Fitting a minibinder to a Thiotrichales C39 peptidase

A phenylalanine sits on a strand of this target, a C39 bacteriocin-processing peptidase from Thiotrichales, amid a patch of leucines fringed with lysines. Facing it is a 65-residue minibinder with two helices. All structures and outcomes here come from computation, and none from experiment.

The target sequence: MHRMLLVIFYLVLALPLSGQSEEIVFSSRTVSGVLHIESWKALRDKGVVKQDLDYSCGAASIATLLTEYYRRPTTEEEVLKLLAKGGSRASFADMQRILPQLGFKGFGLATSWEQLVSLKLPVVVYVRHRKEDHFTVLRGISDTHVSLADPSLGNRILTRQQFKDIWETRDEPGLEGKMLAVLPLGKKKKPVDKGFFAKPQPPVLPLKLLTQRRPSSPP

The starting binder: DDDEFDEFLEELYKAFEKFERLMKRAKKGGEGSKFLSSAAFNRSFKYLNKKYDKILEREEEEEEE

Predicted complex (target, then binder):
């Protein structure tokens, strides 16, 4: 049992997974089919604290940064308790207020794309799509693409233009978008996970997984 | 490696803290974001990025040895 699970899981992870969500095959290795579904969801959500509530994207974004980048395990529930917003979506000001209690300081900044693309660390960004406000984690950026650790959708790669369409929410030239930089207050004891922040690699195939359907609420 | 990156984070913290203080003073007249687009902010940000790039270059050289 354990050896078959490890071998199947290792082989699935070693293969290029383009289009794998459509290739569920149950053979004498029924566990293989289940592992493909779980592996796809695990890859989608790797390094992401998913939001449990429709208003908790800010808390989940903070939990992602602290846990996955700064290696200080922090749950969405811990952050929600500190925010104490009673079912309302947190603002960057709310996040800045509670971050010191977690050993960090938040810096809410309006920036340009040019400043954002030069970042050397992950940040929380504010986005708006069809008048819905959302917070998400920018975990990678290049001249052409942005990599997000999204609390709702998991890991996503957007083109520069797709991202600018939702991120540039302000009318002030040179300061069109908002971000929250989250930095440790004291000397950090653990190294950051530098692999968490990496330039996005454009997909070799069309953005099939990003455009096939809108995931409603993964389990 | 980690000590140098921790130094980079500390310098980044100090730079953002300075800009945060300046923004708060400018906010009395409305949005104080005009300072963040200033030449002073861009020079400091460029300086910090250069320091980090040098750290990456040294790490690549050490790996080759």
């Amino acid at each position: 049992m354990h050896r078959m699970l490890l071998v199947i899981f290792y082989l699935v992870l070693a293969l290029p997974l383009s289009g794998q969500s459509e290739e569920i095959v149950f053979s004498s290795r029924t566990v293989s089919g289940v592992l493909h579904i779980e592996s796809w969801k695990a890859l989608r959500d790797k390094g992401v604290v998913k939001q449990d509530l429709d208003y908790s994207c800010g808390a989940a974004s903070i939990a992602t940064l602290l846990t996955e980048y700064y290696r200080r395990p922090t749950t969405e529930e811990e952050v929600l308790k500190l925010l104490a917003k009673g079912g309302s979506r947190a603002s960057f000001a709310d996040m800045q207020r509670i971050l010191p209690q977690l050993g960090f300081k938040g810096f809410g900044l309006a920036t340009s794309w040019e400043q954002l693309v030069s970042l050397k660390l992950p940040v929380v960004v504010y986005v708006r799509h069809r008048k819905e406000d959302h917070f998400t984690v920018l975990r990678g950026i290049s001249d052409t693409h942005v990599s997000l650790a999204d609390p709702s959708l998991g890991n996503r790669i957007l083109t520069r233009q797709q991202f600018k369409d939702i991120w540039e929410t302000r009318d002030e030239p040179g300061l069109e978008g908002k971000m929250l930089a989250v930095l440790p207050l004291g000397k950090k004891k653990k190294p950051v996970d530098k692999g968490f922040f990496a330039k996005p690699q454009p997909p070799v195939l069309p953005l099939k997984l990003l455009t096939q359907r809108r995931p409603s609420s993964p389990p | 490696d980690d000590d140098e990156f921790d130094e980079f984070l500390e310098e980044l913290y100090k730079a953002f803290e300075k800009f945060e203080r300046l923004m708060k003073r400018a906010k009395k007249g409305g949005e104080g974001s005009k300072f963040l687009s200033s030449a002073a902010f861009n020079r400091s940000f460029k300086y910090l990025n250069k320091k980090y790039d040098k750290i990456l270059e040294r790490e690549e050289e050490e790996e080759e040895e």

That phenylalanine is the target's Phe107. The binder's first helix lies across it, while the second runs past the target's Gln115 and Lys120. Each candidate makes one or more swaps in the current lead, initially the starting binder.

If the binder carries arginine 25 to isoleucine, does predicted binding get stronger? Arg25, in the first helix, has no steady contact with the target. Yes, it is predicted to strengthen, and this becomes the current lead. Ile25 makes no lasting contact either. The binder's Phe16 gains the target's Leu121 and Met179, so any benefit is probably indirect.

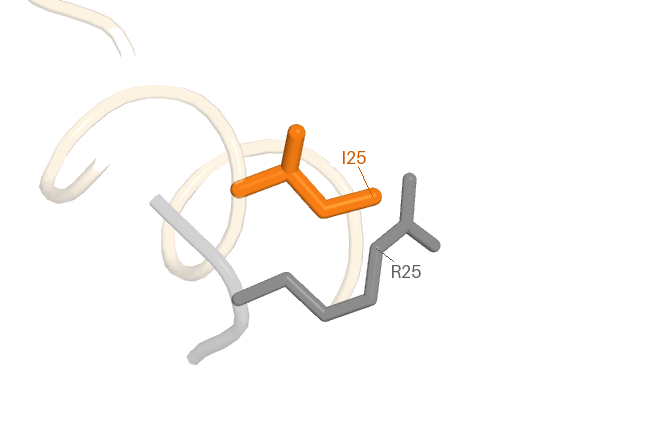
Arginine 25 to isoleucine, with no target residue near enough to draw; close-ups show old side chains in gray, new ones in orange and target residues in blue. Only one of the repeated predictions is pictured each time, with dashes for its possible hydrogen bonds; the discussion ignores those that don't recur across predictions.

Are aspartate 1 to serine and phenylalanine 5 to glutamine expected to raise or lower affinity? Asp1 is free in the current lead, while Phe5 rests against the target's Val192 and Lys194. They are expected to lower it sharply. The binder can no longer be placed reliably, and losing the ring is the likelier cause.

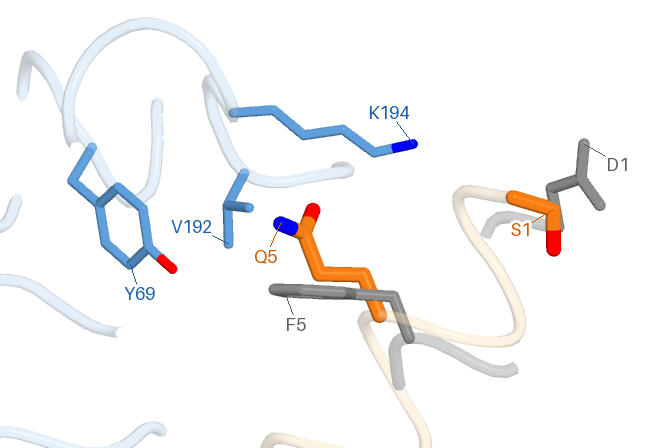
Aspartate 1 to serine and phenylalanine 5 to glutamine, with the target's Tyr69, Val192 and Lys194.

Does phenylalanine 16 to tyrosine give a binder at least as good as the current lead? Phe16 nestles among the target's Phe107, Leu109, Leu119, Leu121, Met179, Ala181 and Leu183. No, the prediction falls far short, with no dependable binding arrangement. Tyrosine adds only a hydroxyl, but this greasy hollow probably offers it neither room nor a hydrogen-bond partner.

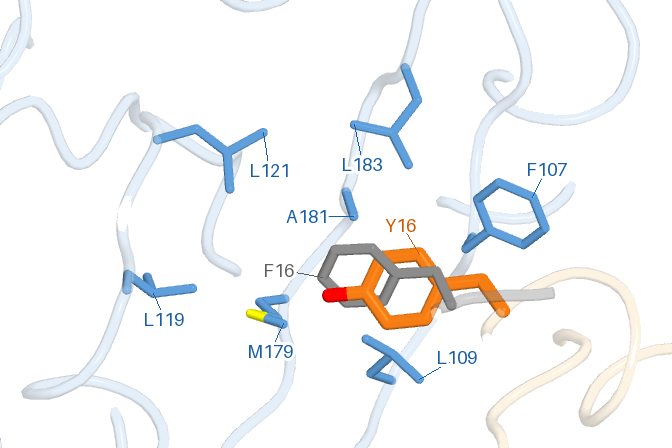
Phenylalanine 16 to tyrosine, amid target residues including Phe107, Leu109 and Leu183.

Is the version with just phenylalanine 5 to glutamine a better binder? The ring, again, lies against the target's Val192 and Lys194. No, it is predicted to be much poorer. Gln5 keeps Val192 and hydrogen-bonds to the target's Tyr69, but lets go of Lys194. The new bond apparently cannot replace a broad nonpolar face.

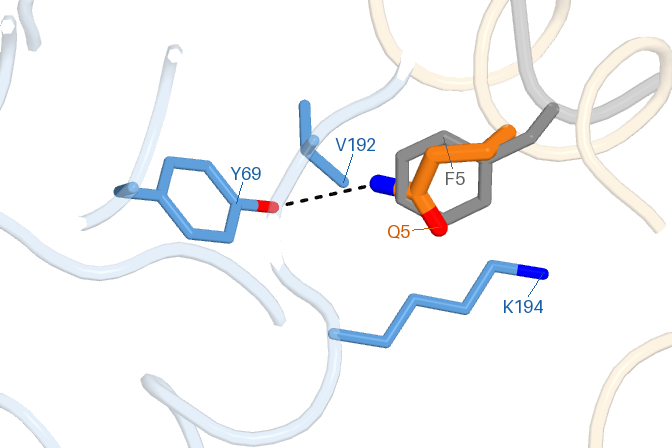
Phenylalanine 5 to glutamine, beside the target's Tyr69, Val192 and Lys194.

Is serine 38 to glutamine harmful or helpful to the complex? Ser38, in the second helix, hydrogen-bonds to the target's Gln115. It is harmful in the model. Gln38 reaches instead to the target's Ala110 backbone and Leu175, while the binder's Leu12 and Phe16 each lose a leucine neighbor. In this setting, the longer side chain may nudge the binder off its seat.

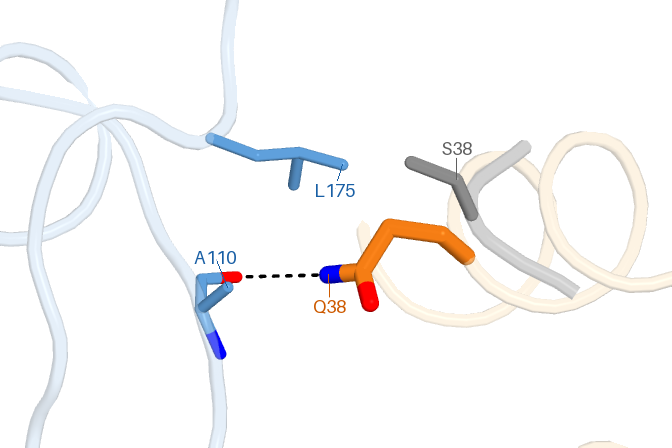
Serine 38 to glutamine, with the old binder laid onto the new pose near the target's Ala110 and Leu175.

Could tyrosine 13 to alanine, phenylalanine 16 to leucine and phenylalanine 19 to tyrosine boost binding? Tyr13 covers the target's Lys105, Phe107, Leu183 and Leu185, Phe16 fills the hollow, and Phe19 meets the target's Leu109. No, predicted binding drops steeply, and the binder finds no settled position. Shrinking two central rings together may remove too much surface here, though no swap can be singled out.

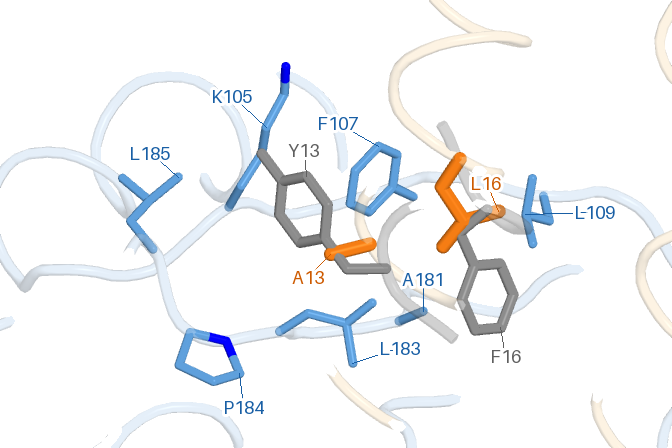
Tyrosine 13 to alanine and phenylalanine 16 to leucine, with target residues including Lys105, Phe107 and Leu183.

Would aspartate 2 to glutamate and asparagine 42 to arginine strengthen binding? Asp2 leans on the target's Pro191, and Asn42 just brushes its Gln115. No, binding is predicted to weaken greatly, leaving no trustworthy placement. A long arginine might crowd the target's helix, but the modest old contacts do not explain so large a loss.

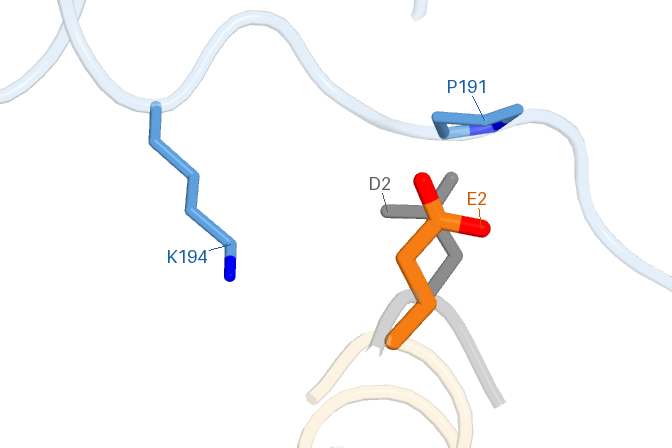
Aspartate 2 to glutamate, near the target's Pro191 and Lys194.

Are aspartate 1 to serine, phenylalanine 16 to leucine and serine 38 to glutamine expected to enhance or reduce affinity? Asp1 is unengaged, Phe16 occupies the hollow, and Ser38 bonds to the target's Gln115. They are expected to enhance it, and all three enter the current lead. Ser1 stays free, Leu16 touches only the target's Phe107, and Gln38 hydrogen-bonds to the target's Gln115 and Gly174 backbone. Since Gln38 hurt alone, the gain seems to depend on the combination. Perhaps a smaller residue 16 lets the helices settle differently.

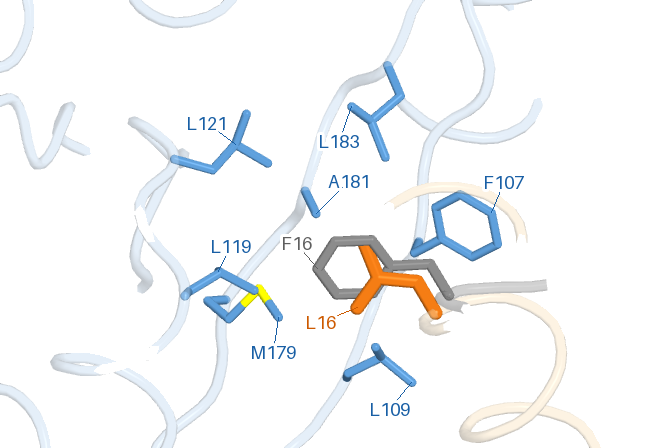
Phenylalanine 16 to leucine, with target residues including Phe107, Leu109 and Met179.

Does a candidate with phenylalanine 5 to valine and asparagine 42 to valine at least match the current lead? Phe5 spans the target's Val192 and Lys194, while Asn42 grazes its Gln115. No, it is predicted to fall well short. Val5 keeps only Lys194, and Val42 remains marginal. Both swaps may contribute, but the earlier glutamine result suggests that position 5 needs more than a small greasy group can supply.

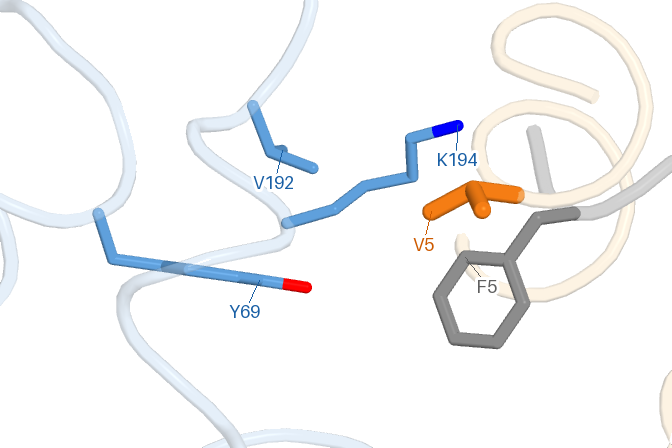
Phenylalanine 5 to valine, with the old binder laid onto the new pose by the target's Tyr69, Val192 and Lys194.

Do leucine 16 to tryptophan, glutamate 20 to phenylalanine and leucine 56 to glutamate make a better binder? Leu16 and Glu20 both touch the target's Phe107, Glu20 also meets its Leu109, and Leu56 skims its Lys194. No, they make a far poorer one in the prediction. Trp16 reaches the target's Leu109, Met179, Ala181 and Leu183 but leaves Phe107. Phe20 keeps the glutamate's neighbors, and Glu56 finds no partner. The added bulk may shift the helices, since the binder's Gln38 loses its backbone bond.

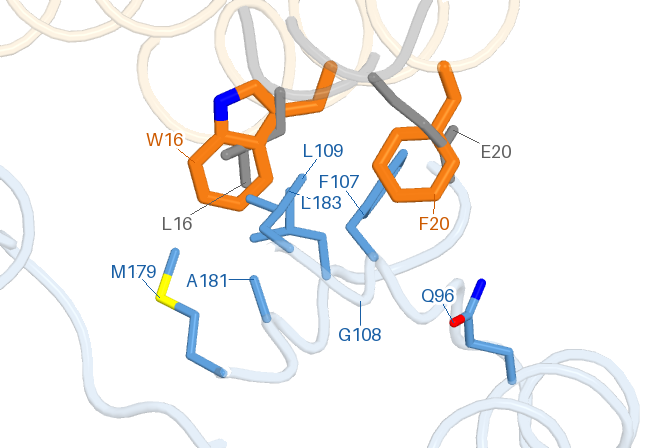
Leucine 16 to tryptophan and glutamate 20 to phenylalanine, with target residues including Phe107, Leu109 and Met179.

Are phenylalanine 19 to tyrosine and phenylalanine 45 to leucine harmful or helpful? Phe19 lies against the target's Leu109, and Phe45 against its Leu119. They are modelled as very helpful, and both join the current lead. Tyr19 keeps Leu109 and hydrogen-bonds to the target's Ala110 backbone, while Leu45 fits along the target's Gln115, Ser118 and Leu119. A hydroxyl with a partner and a snugger second helix are both plausible reasons, and the credit cannot be divided.

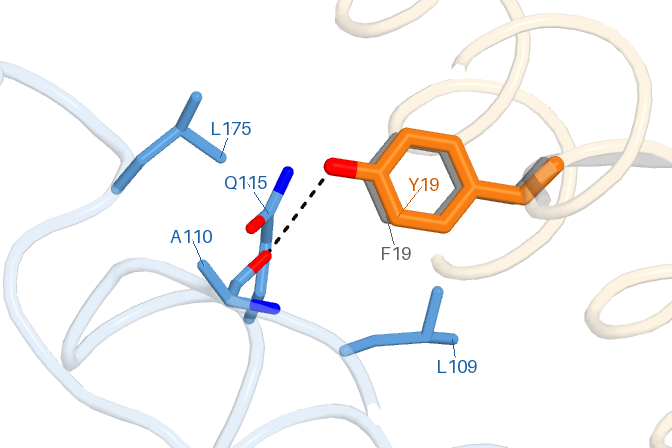
Phenylalanine 19 to tyrosine, with the target's Leu109, Ala110, Gln115 and Leu175.

Could aspartate 2 to phenylalanine, glutamate 20 to tryptophan and tyrosine 52 to glutamine improve binding? On the target, Asp2 touches Pro191, Glu20 now forms a salt bridge with Lys105 beside Phe107 and Leu109, and Tyr52 rests on Lys120. No, they are predicted to reduce it greatly. Phe2 keeps Pro191, and Trp20 hydrogen-bonds to the target's Gln96 but cannot form the salt bridge. Gln52 hardly reaches Lys120, and the binder's Tyr19 loses its backbone bond. Any of these losses could matter.

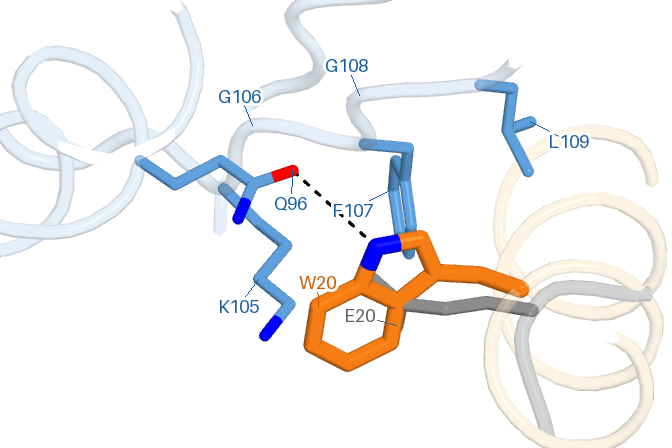
Glutamate 20 to tryptophan, with target residues including Gln96, Lys105 and Phe107.

With tyrosine 13 to alanine, lysine 46 to glutamate and glutamate 57 to lysine, would binding get stronger? Tyr13 lies over the target's Lys105, Phe107, Leu183 and Leu185, while the other two have no steady partners. No, predicted binding stays about the same, so the current lead stands. Ala13 retains only Leu183, and positions 46 and 57 remain free. A new salt bridge from the binder's Glu17 to the target's Lys105 may compensate. Ala13, Leu16 and Tyr19 failed together earlier, so their effect evidently depends on the rest of the binder.

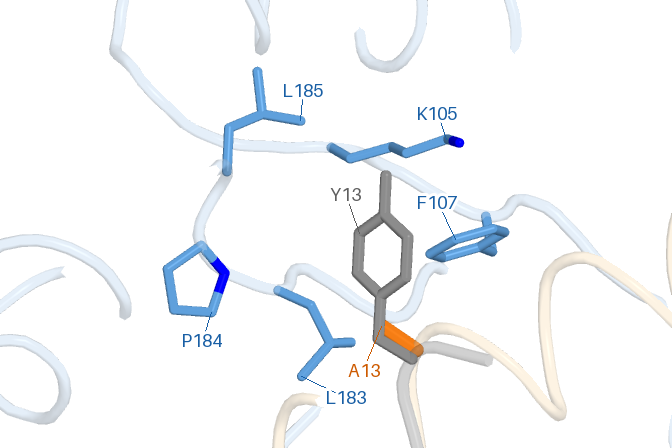
Tyrosine 13 to alanine, with target residues including Lys105, Phe107, Leu183 and Leu185.

Is asparagine 42 to serine expected to raise or lower affinity? In the current lead, Asn42 hydrogen-bonds to the target's Gln115. It is expected to do neither, and is not kept. Ser42 makes a bond to the same residue, suggesting that either small polar side chain will serve.

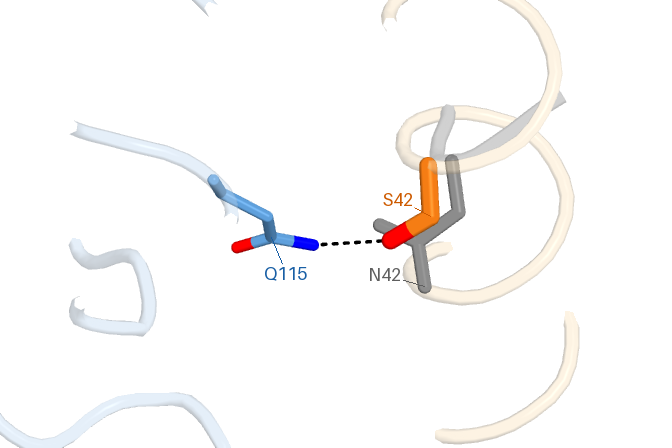
Asparagine 42 to serine, next to the target's Gln115.

Does leucine 22 to arginine hold up against the current lead? Leu22, in the first helix, makes no regular contact with the target. Yes, it roughly matches the lead's predicted binding, without replacing it. Arg22 also stays clear of the target, which probably explains why the new charge matters so little.

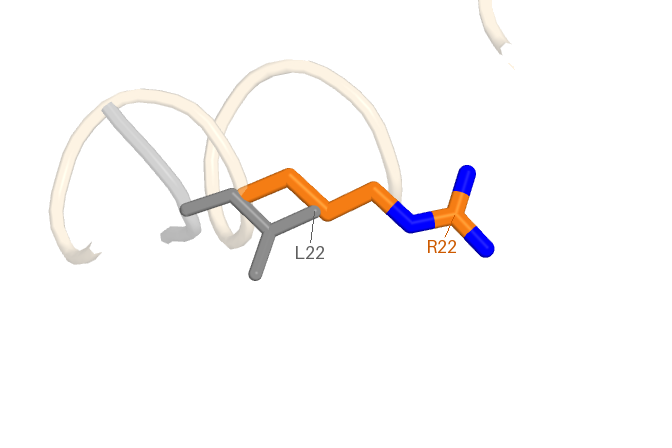
Leucine 22 to arginine, with no target residue close enough to show.

Is the version with leucine 12 to tryptophan, glutamate 17 to methionine and glutamate 20 to asparagine the better binder? Leu12 sits against the target's Leu121 and Leu183, both glutamates touch its Phe107, and Glu20 also meets its Lys105 and Leu109. No, it is computed to be far poorer. Trp12 trades Leu183 for the target's Leu119, which the binder's Leu45 loses. Met17 lies along Lys105 and Phe107, while Asn20 scarcely reaches the strand. Crowding and the lost salt bridge are both suspects.

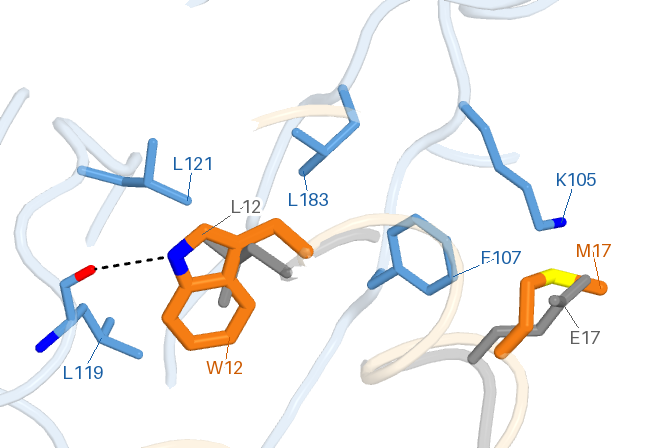
Leucine 12 to tryptophan and glutamate 17 to methionine, with the target's Lys105, Phe107, Leu119, Leu121 and Leu183.

Are leucine 16 to glutamine, glutamine 38 to arginine and phenylalanine 41 to leucine harmful or helpful? On the target, Leu16 touches Phe107, Gln38 engages the Gly174 backbone and Leu175, and Phe41 rests on Gln115. They are predicted to be very harmful. The binder docks differently, with Gln16 bonding to the target's Ala110 backbone, Arg38 to its Glu172 and Pro173 backbone, and Leu41 only glancing off Leu175. Putting a polar group at the greasy center may be what dislodges it, though the swaps are not separated.

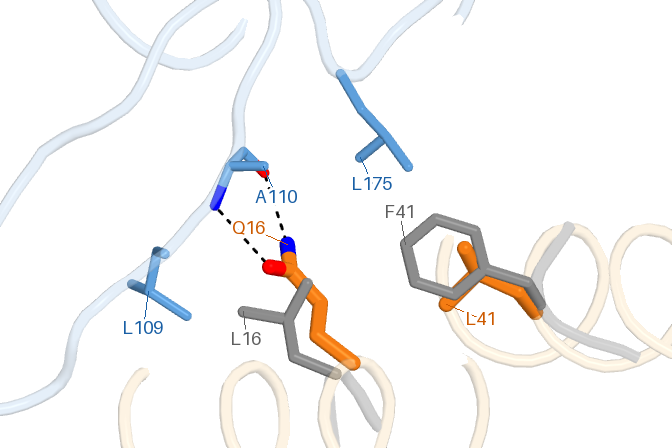
Leucine 16 to glutamine and phenylalanine 41 to leucine, with the old binder laid onto the new pose near the target's Leu109, Ala110 and Leu175.

Could aspartate 2 to glutamate, phenylalanine 8 to leucine and asparagine 49 to tyrosine boost binding? On the target, Asp2 meets Pro191, Phe8 brushes Leu119 and Lys120, and Asn49 lies by Lys120 while hydrogen-bonding to the Ser118 backbone. No, predicted binding declines. Glu2 keeps Pro191, Leu8 loses touch, and Tyr49 retains only Lys120. The missing backbone bond is one plausible cause.

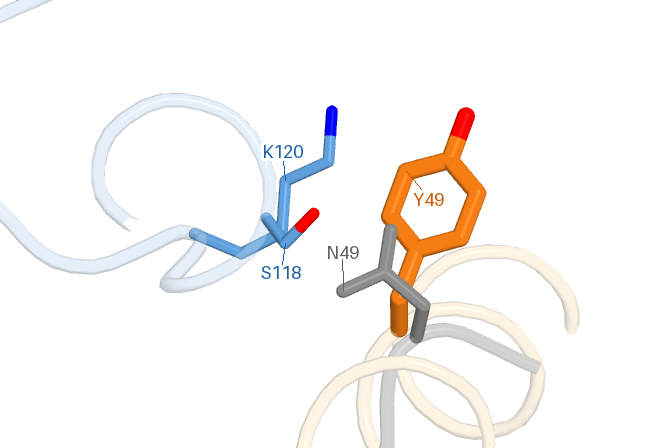
Asparagine 49 to tyrosine, beside the target's Ser118 and Lys120.

The best design overall carries Ser1, Leu16, Tyr19, Ile25, Gln38 and Leu45. Its modelled interface is confident, and it is predicted to bind far better than the starting binder.

Its sequence: SDDEFDEFLEELYKALEKYERLMKIAKKGGEGSKFLSQAAFNRSLKYLNKKYDKILEREEEEEEE

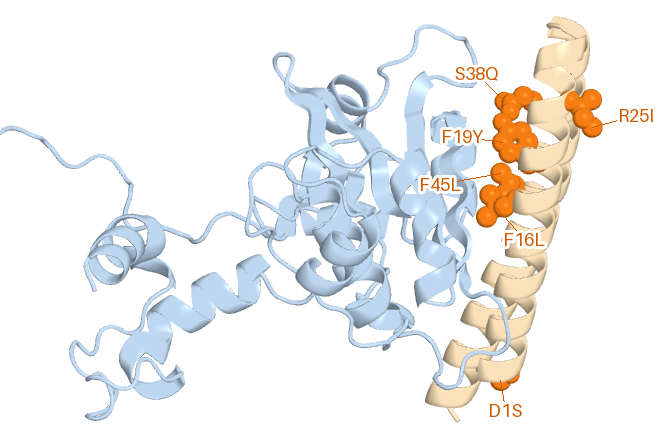
The final complex, with the target in pale blue, the binder in pale orange and the side chains that differ from the start as orange spheres.

For this target, the predictions favor a nonpolar center of moderate size: leucines at binder positions 12 and 16 against the target's Leu121, Leu183 and Phe107, and another at 45 by its Leu119. They also favor phenylalanine at position 5, over the target's Val192 and Lys194. The binder's Tyr13 covers much of the site but appears replaceable in some settings.

Around that center, the predictions favor polar groups with partners: the binder's Tyr19, Gln38 and Asn49 bonding to the target's backbone, asparagine or serine at 42 facing its Gln115, and Glu20 facing its Lys105. Much of this evidence comes from combined swaps, and Gln38 is favored only in company. The predictions argue against giving up the ring at 5 or putting a polar group at 16 and, less directly, against tryptophan at 12, 16 or 20 and arginine at 38 or 42.